Mutational analysis of a minibinder against a HigA family antidote protein

Target, an addiction module antidote protein of the HigA family from Coriobacteriia (possibly one domain of it): MLIVSRKPTHPGEVLREEFMPDFGLSVAQLAKRLSVSRQSVNELVRERRAVSPDMALRLARLFGTSPQYWLNLQRNVDLWDSLDLGRASIEGIEPLPLCEMG

Starting binder, 70 residues: SYMEGKRLVREGVRLYLEARERGEEPPFGEILRIADRLDEIAQEIAADPEHSEDLYFKAEILRRLVRENQ

Folding the sequences together gives this model.
Amino acid sequence: MLIVSRKPTHPGEVLREEFMPDFGLSVAQLAKRLSVSRQSVNELVRERRAVSPDMALRLARLFGTSPQYWLNLQRNVDLWDSLDLGRASIEGIEPLPLCEMG
Amino acid sequence: SYMEGKRLVREGVRLYLEARERGEEPPFGEILRIADRLDEIAQEIAADPEHSEDLYFKAEILRRLVRENQ
Repeated sequence: MLIVSRKPTHPGEVLREEFMPDFGLSVAQLAKRLSVSRQSVNELVRERRAVSPDMALRLARLFGTSPQYWLNLQRNVDLWDSLDLGRASIEGIEPLPLCEMG
Repeated sequence: SYMEGKRLVREGVRLYLEARERGEEPPFGEILRIADRLDEIAQEIAADPEHSEDLYFKAEILRRLVRENQ
């Protein structure tokens, strides 16, 4: 697992702070361009909703990125959240002794 | 400063997006130099670890933009 001092940057922050401003895109305009609900965009930019594969494909098409760009950002957040939520249970799993065999 | 770092992150993304809008290859070399500059600023402000770490994460945002979109 990644050991980091803080939660990774959410793709919604990247979208809100780095992609939308220079194109003058509001939540409403982005929703229209992506053909999704305004609520979906609002929740994403407020970091209350994950980037789904469908949204990643839409963002990639609109902005000329790969869909993997958005999904990988989301994956890092999901890993962090899962570890934070389930740390004791996850850390209780015994690793297979593959390295011991050497 | 931290505010200079935040401006540089947006500049890196802007360079990418403007080139794509014009149908041109993004200036990946320049974007990577911006990411390097973010690392330098993060080191300069190491006494403020929260902001320093934020800039290291932001540099990775730009490096991923380059790496995953070539």

The target site comprised an acidic stretch (Glu13, Glu17, Glu18, Asp22), hydrophobic and aromatic residues (Val14, Phe19, Phe23, Phe63, Tyr69, Leu73) and two loop segments, Ser5 to Thr9 and Gly64 to Ser66. The binder met it with helices 1 and 3. All structures and binding effects described here were computed, not measured. Each trial was made from, and compared with, the best design so far, called the baseline; mutations were carried forward only where stated.

Trial 1. Predicted binding by the Glu53Leu variant fell far behind that of the baseline. Glu53, on binder helix 3, had only grazed target Ser5 and Arg6, yet the variant could not be placed reliably on the target. Such slight contact did not explain the size of the loss.

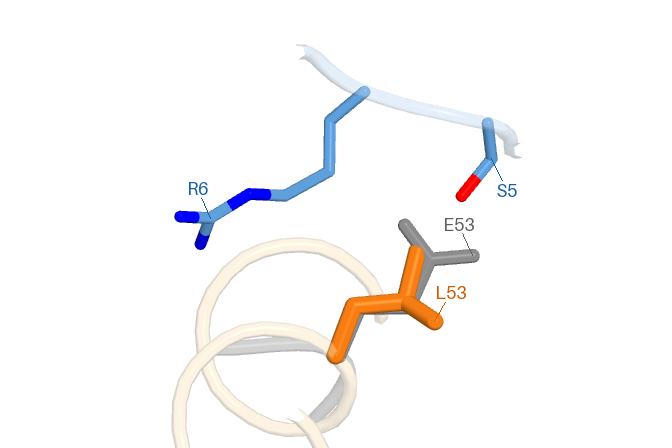
Glu53Leu, laid onto the baseline pose near target Ser5 and Arg6, with the old side chain gray, the new one orange and target residues blue. Dashes in these pictures mark polar contacts in a single prediction; the text goes by what most predictions agree on, which may be fewer bonds.

Trial 2. Once Tyr16Asn was made, the modelled interaction was weakened. Tyr16, on binder helix 1, had rested against target Gly64 and hydrogen-bonded to its backbone, whereas the variant had no dependable pose. The small polar amide probably could not cover this loop as a large ring did.

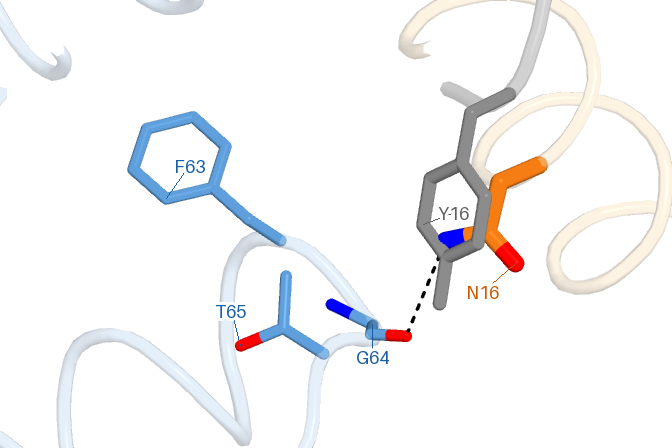
Tyr16Asn beside target Phe63, Gly64 and Thr65.

Trial 3. The Phe57Asp form was predicted to perform far better than the baseline. Phe57, on binder helix 3, had lain against target Arg6 and Pro8. The aspartate only brushed these and Thr9, while binder Glu53 settled against Arg6. A small acidic side chain may have suited this polar, arginine-bearing loop better than a bulky ring. Phe57Asp was carried forward.

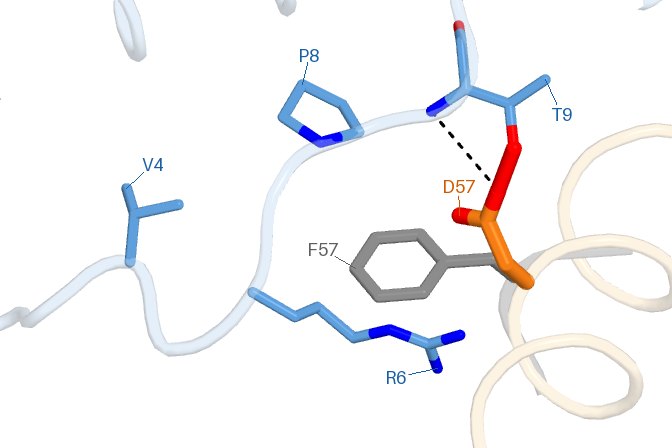
Phe57Asp with target Val4, Arg6, Pro8 and Thr9.

Trial 4. The computed change in binding for Glu53Gln was a large decrease. Binder Glu53 had leaned on target Arg6, and its neutral counterpart left the binder's position uncertain. Lost charge attraction may have mattered in this particular baseline, although the contacts showed no salt bridge there.

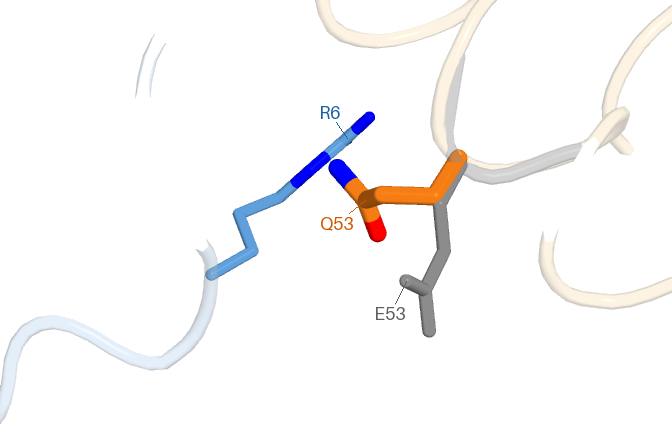
Glu53Gln, overlaid on the baseline pose beside target Arg6.

Trial 5. Predicted binding by the Leu65Val variant trailed that of the baseline by a wide margin. Leu65, on binder helix 3, had packed against target Tyr69, and no reliable complex emerged with valine. Being shorter and less suited to helices, valine may have failed to reach the ring or unsettled the helix.

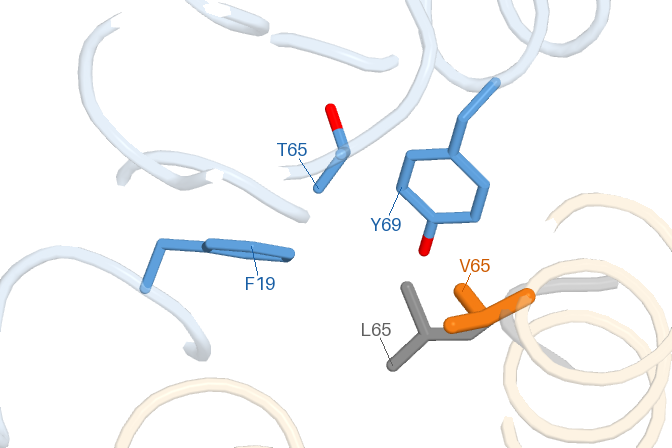
Leu65Val, laid onto the baseline pose near target Phe19, Thr65 and Tyr69.

Trial 6. With Arg20Gln in place, the modelled interaction was severely undermined. Arg20, on binder helix 1, had hydrogen-bonded to the backbone of target Gly64; the variant lacked a well-defined pose. Glutamine can also donate hydrogen bonds, so arginine's reach or charge was probably what counted.

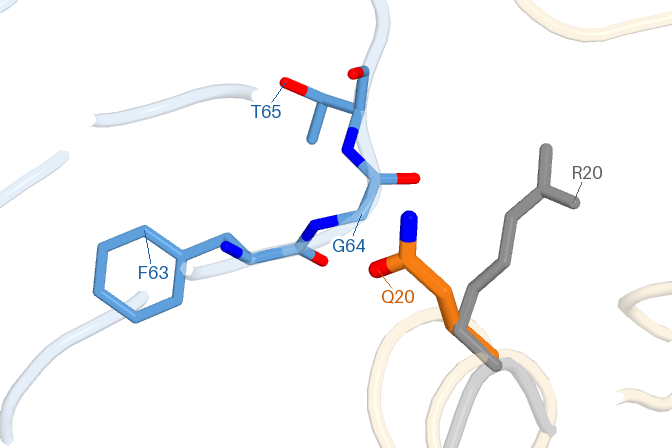
Arg20Gln, superimposed on the baseline pose with target Phe63, Gly64 and Thr65.

Trial 7. The Lys58Asp form was predicted to perform far worse than the baseline. Lys58, on binder helix 3, had formed a salt bridge with target Glu13, and the variant could not be positioned with confidence. Reversing the charge presumably turned attraction to the acidic stretch into repulsion.

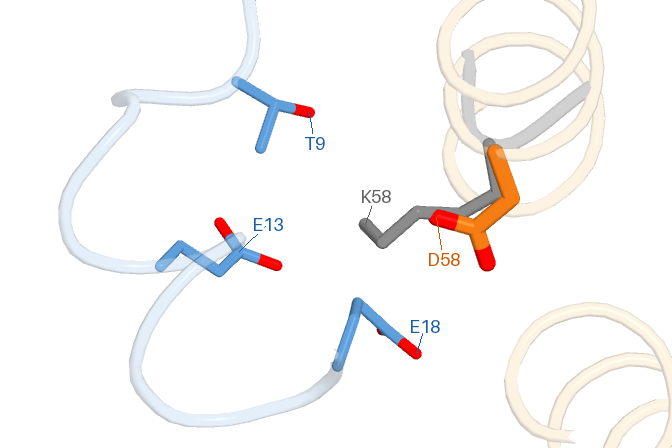
Lys58Asp, overlaid on the baseline pose near target Thr9, Glu13 and Glu18.

Trial 8. For Arg20Leu, the computed effect on binding was a steep decline. The leucine side chain could not replace arginine's hydrogen bond to target Gly64, and no trustworthy pose resulted. Together with trial 6, this suggested that the position needed a long, positively charged donor.

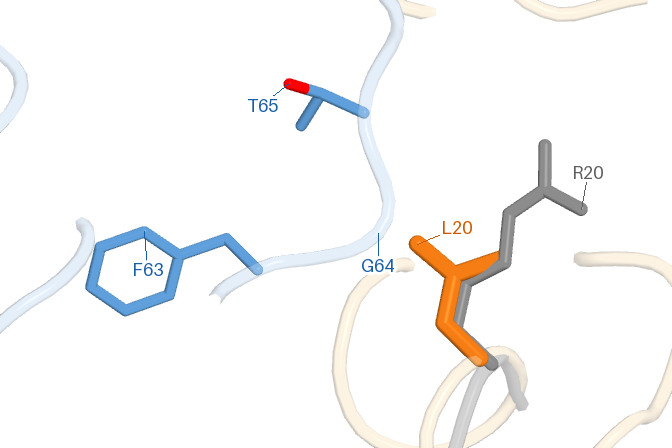
Arg20Leu, laid onto the baseline pose beside target Phe63, Gly64 and Thr65.

Trial 9. Predicted binding by the Lys58Tyr variant lagged far behind that of the baseline. Tyrosine could not form lysine's salt bridge with target Glu13, and the binder's placement was again unresolved. Because a neutral replacement also fared poorly, the positive charge itself appeared to matter.

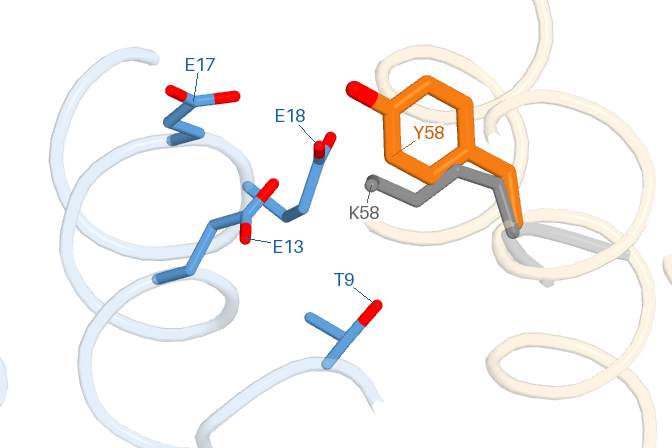
Lys58Tyr, superimposed on the baseline pose with target Thr9, Glu13, Glu17 and Glu18.

Trial 10. Once Arg64Leu was made, the modelled interaction was strengthened. Arg64, on binder helix 3, had contacted target Tyr69 and Leu73 but lay near the like-charged target Arg75. Leucine kept both contacts and added target Asn72. Binder Ile61 gained contact with Leu73 and a hydrogen bond from its own backbone to Tyr69, while binder Glu68 shifted its packing from Asn72 to Tyr69. Reduced repulsion and a better hydrophobic fit were plausible causes. Arg64Leu was carried forward.

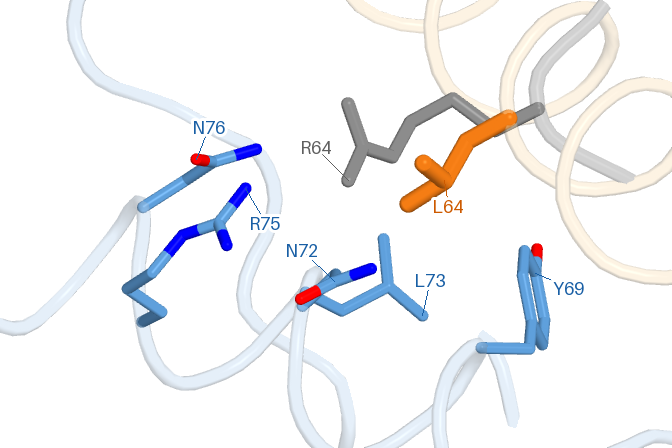
Arg64Leu among target Tyr69, Asn72, Leu73, Arg75 and Asn76.

Trial 11. The form combining Tyr16Phe and Glu53Leu was predicted to perform better than the baseline. Binder Phe16 gave up the hydrogen bond to target Gly64 but lay against both Gly64 and Thr65, and Leu53 kept the contact with target Arg6. Binder Asp57 exchanged a salt bridge with Arg6 for contact with target Pro8 and hydrogen bonds to the backbone and side chain of Thr9; binder Tyr56 lost contact with Arg6. Neither mutation could be credited alone, though the contrast with trial 1 suggested that position 53 depended on its context. Both were carried forward.

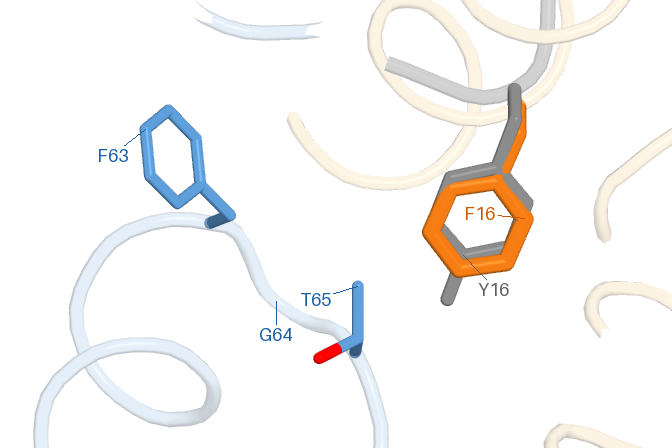
Tyr16Phe beside target Phe63, Gly64 and Thr65.

Trial 12. The computed change in binding for Asp54Leu with Asn69Ser was a large decrease. On binder helix 3, Leu54 removed a negative charge near target Glu13 and contacted target Arg6. Binder Asn69 had touched target Thr65 and hydrogen-bonded to the Ser66 backbone, whereas the shorter serine held no consistent contact. Binder Lys58 gained a salt bridge to target Glu18 but lost its hydrogen bond to Thr9, and binder Asp57 left Pro8. Weaker engagement of both target loops was a possible cause, but the two mutations were not tested separately.

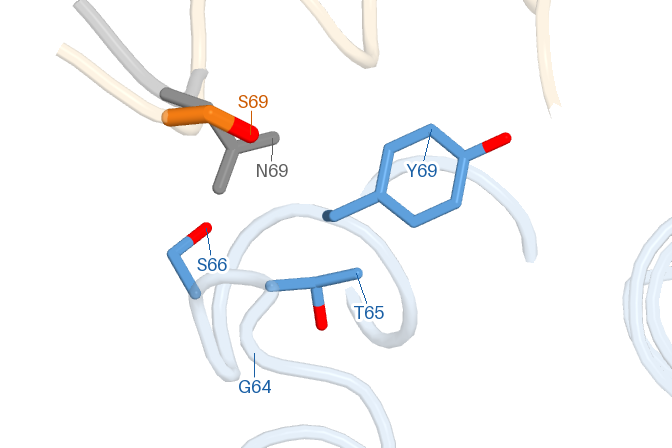
Asn69Ser with target Gly64, Thr65, Ser66 and Tyr69.

Trial 13. Predicted binding by the variant carrying Val9Ala and Leu17Phe fell far short of the baseline. On binder helix 1, Val9 had rested on target Glu18, which alanine scarcely reached. Phe17 retained leucine's contacts with target Phe23 and Phe63 but lost Phe19. Nearby polar contacts also rearranged, with binder Asp57 returning to target Arg6 from Pro8 and the Thr9 backbone. Either change in size could have disturbed the fit.

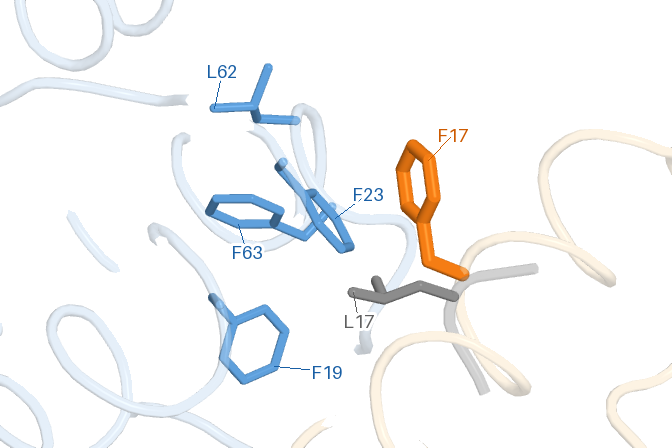
Leu17Phe among target Phe19, Phe23, Leu62 and Phe63.

Trial 14. Once Glu18Arg was made in binder helix 1, the modelled interaction was stronger. Neither side chain made lasting contact with the target. Binder Arg10, however, traded its salt bridge with target Asp22 and its packing against target Glu18 for a salt bridge with that glutamate and a hydrogen bond to the target Glu17 backbone. The benefit appeared indirect, perhaps reflecting a less negative binder facing an acidic surface. Glu18Arg was carried forward.

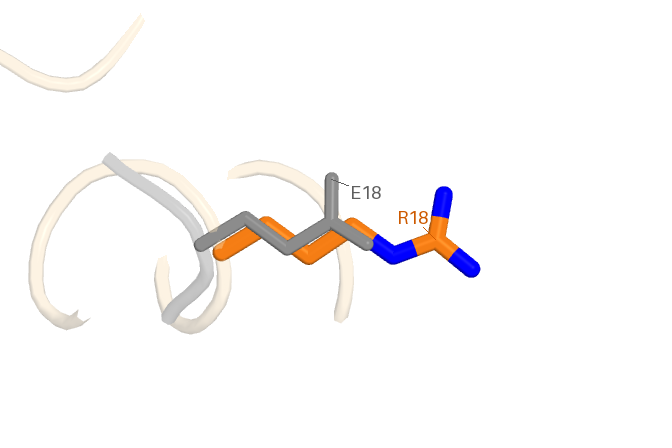
Glu18Arg on the binder, with no target residue near enough to be drawn.

Trial 15. The Leu17Trp form was predicted to perform far worse than the baseline. Binder Leu17 had fitted against target Phe19, Asp22 and Phe23, of which tryptophan kept only Phe23. Binder Arg10 also lost its new bonds and returned to target Asp22. As in trial 13, an aromatic replacement lost Phe19, suggesting that large, flat rings fitted this patch poorly.

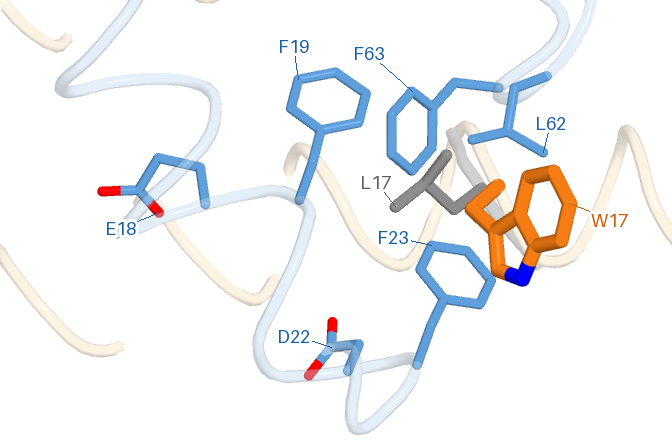
Leu17Trp with target Glu18, Phe19, Asp22, Phe23, Leu62 and Phe63.

Trial 16. For Ile61Tyr, the computed effect on binding was a sharp drop. Ile61, on binder helix 3, had contacted target Val14 and Leu73. Tyrosine kept both, reached target Thr9 and Glu18 and hydrogen-bonded to the latter, but its backbone no longer bonded to target Tyr69. Binder Arg10 and Lys58 also lost hydrogen bonds to target Glu18 and Thr9, respectively. Despite its added contacts, the larger ring probably crowded the interface.

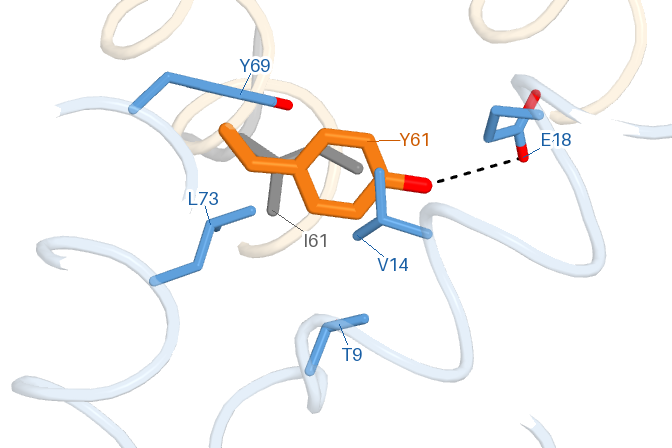
Ile61Tyr among target Thr9, Val14, Glu18, Tyr69 and Leu73.

Trial 17. Predicted binding by the Phe16His variant trailed that of the baseline. Histidine hydrogen-bonded to the target Gly64 backbone but lost phenylalanine's packing against Gly64 and Thr65, and binder Arg10 again switched to target Asp22. With trials 2 and 11, this suggested that covering the loop mattered more at position 16 than hydrogen bonding to it.

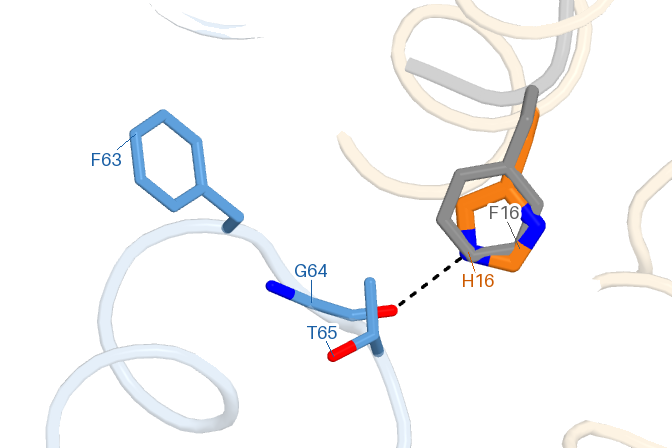
Phe16His beside target Phe63, Gly64 and Thr65.

The best design was that of trial 14, which carried Tyr16Phe, Glu18Arg, Glu53Leu, Phe57Asp and Arg64Leu. It had a confidently modelled interface and was predicted to bind far better than the starting binder.

Final sequence: SYMEGKRLVREGVRLFLRARERGEEPPFGEILRIADRLDEIAQEIAADPEHSLDLYDKAEILRLLVRENQ

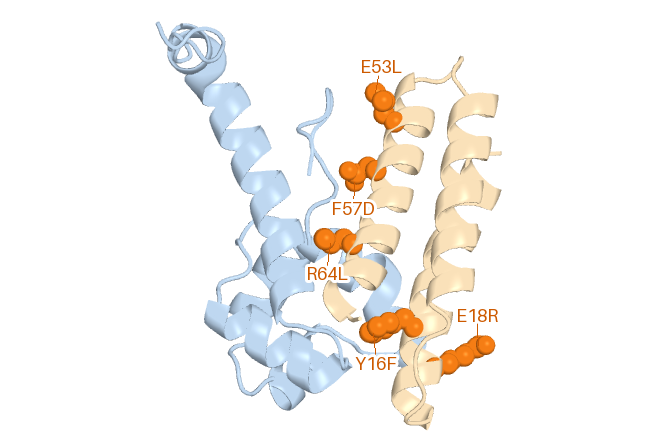
The whole final complex, with the target pale blue, the binder pale orange and side chains that differ from the start as orange spheres.

Against this target, the predictions favored a core of aliphatic binder side chains: Val9, Val13 and Leu17 along target Glu18, Phe19 and Phe23, and Ile61, Leu64 and Leu65 against target Val14, Tyr69 and Leu73. At the target's Gly64 to Ser66 loop, they favored a hydrophobic ring at binder position 16 and arginine at 20, with binder Glu68 and Asn69 supplying further hydrogen bonds. Aspartate at binder position 57 suited the other loop, and lysine at 58 paired with target Glu13. Binder Arg10 and Arg14 met the remaining acidic stretch, and arginine at 18 helped without steady contact.

The predictions disfavored aromatic bulk at binder positions 17, 57 and 61, smaller polar residues at 16, shorter side chains at 20 and 65, loss of the positive charge at 58, and a positive charge at 64 near target Arg75. Position 53 gave no simple rule, as leucine there was tolerated only alongside other mutations.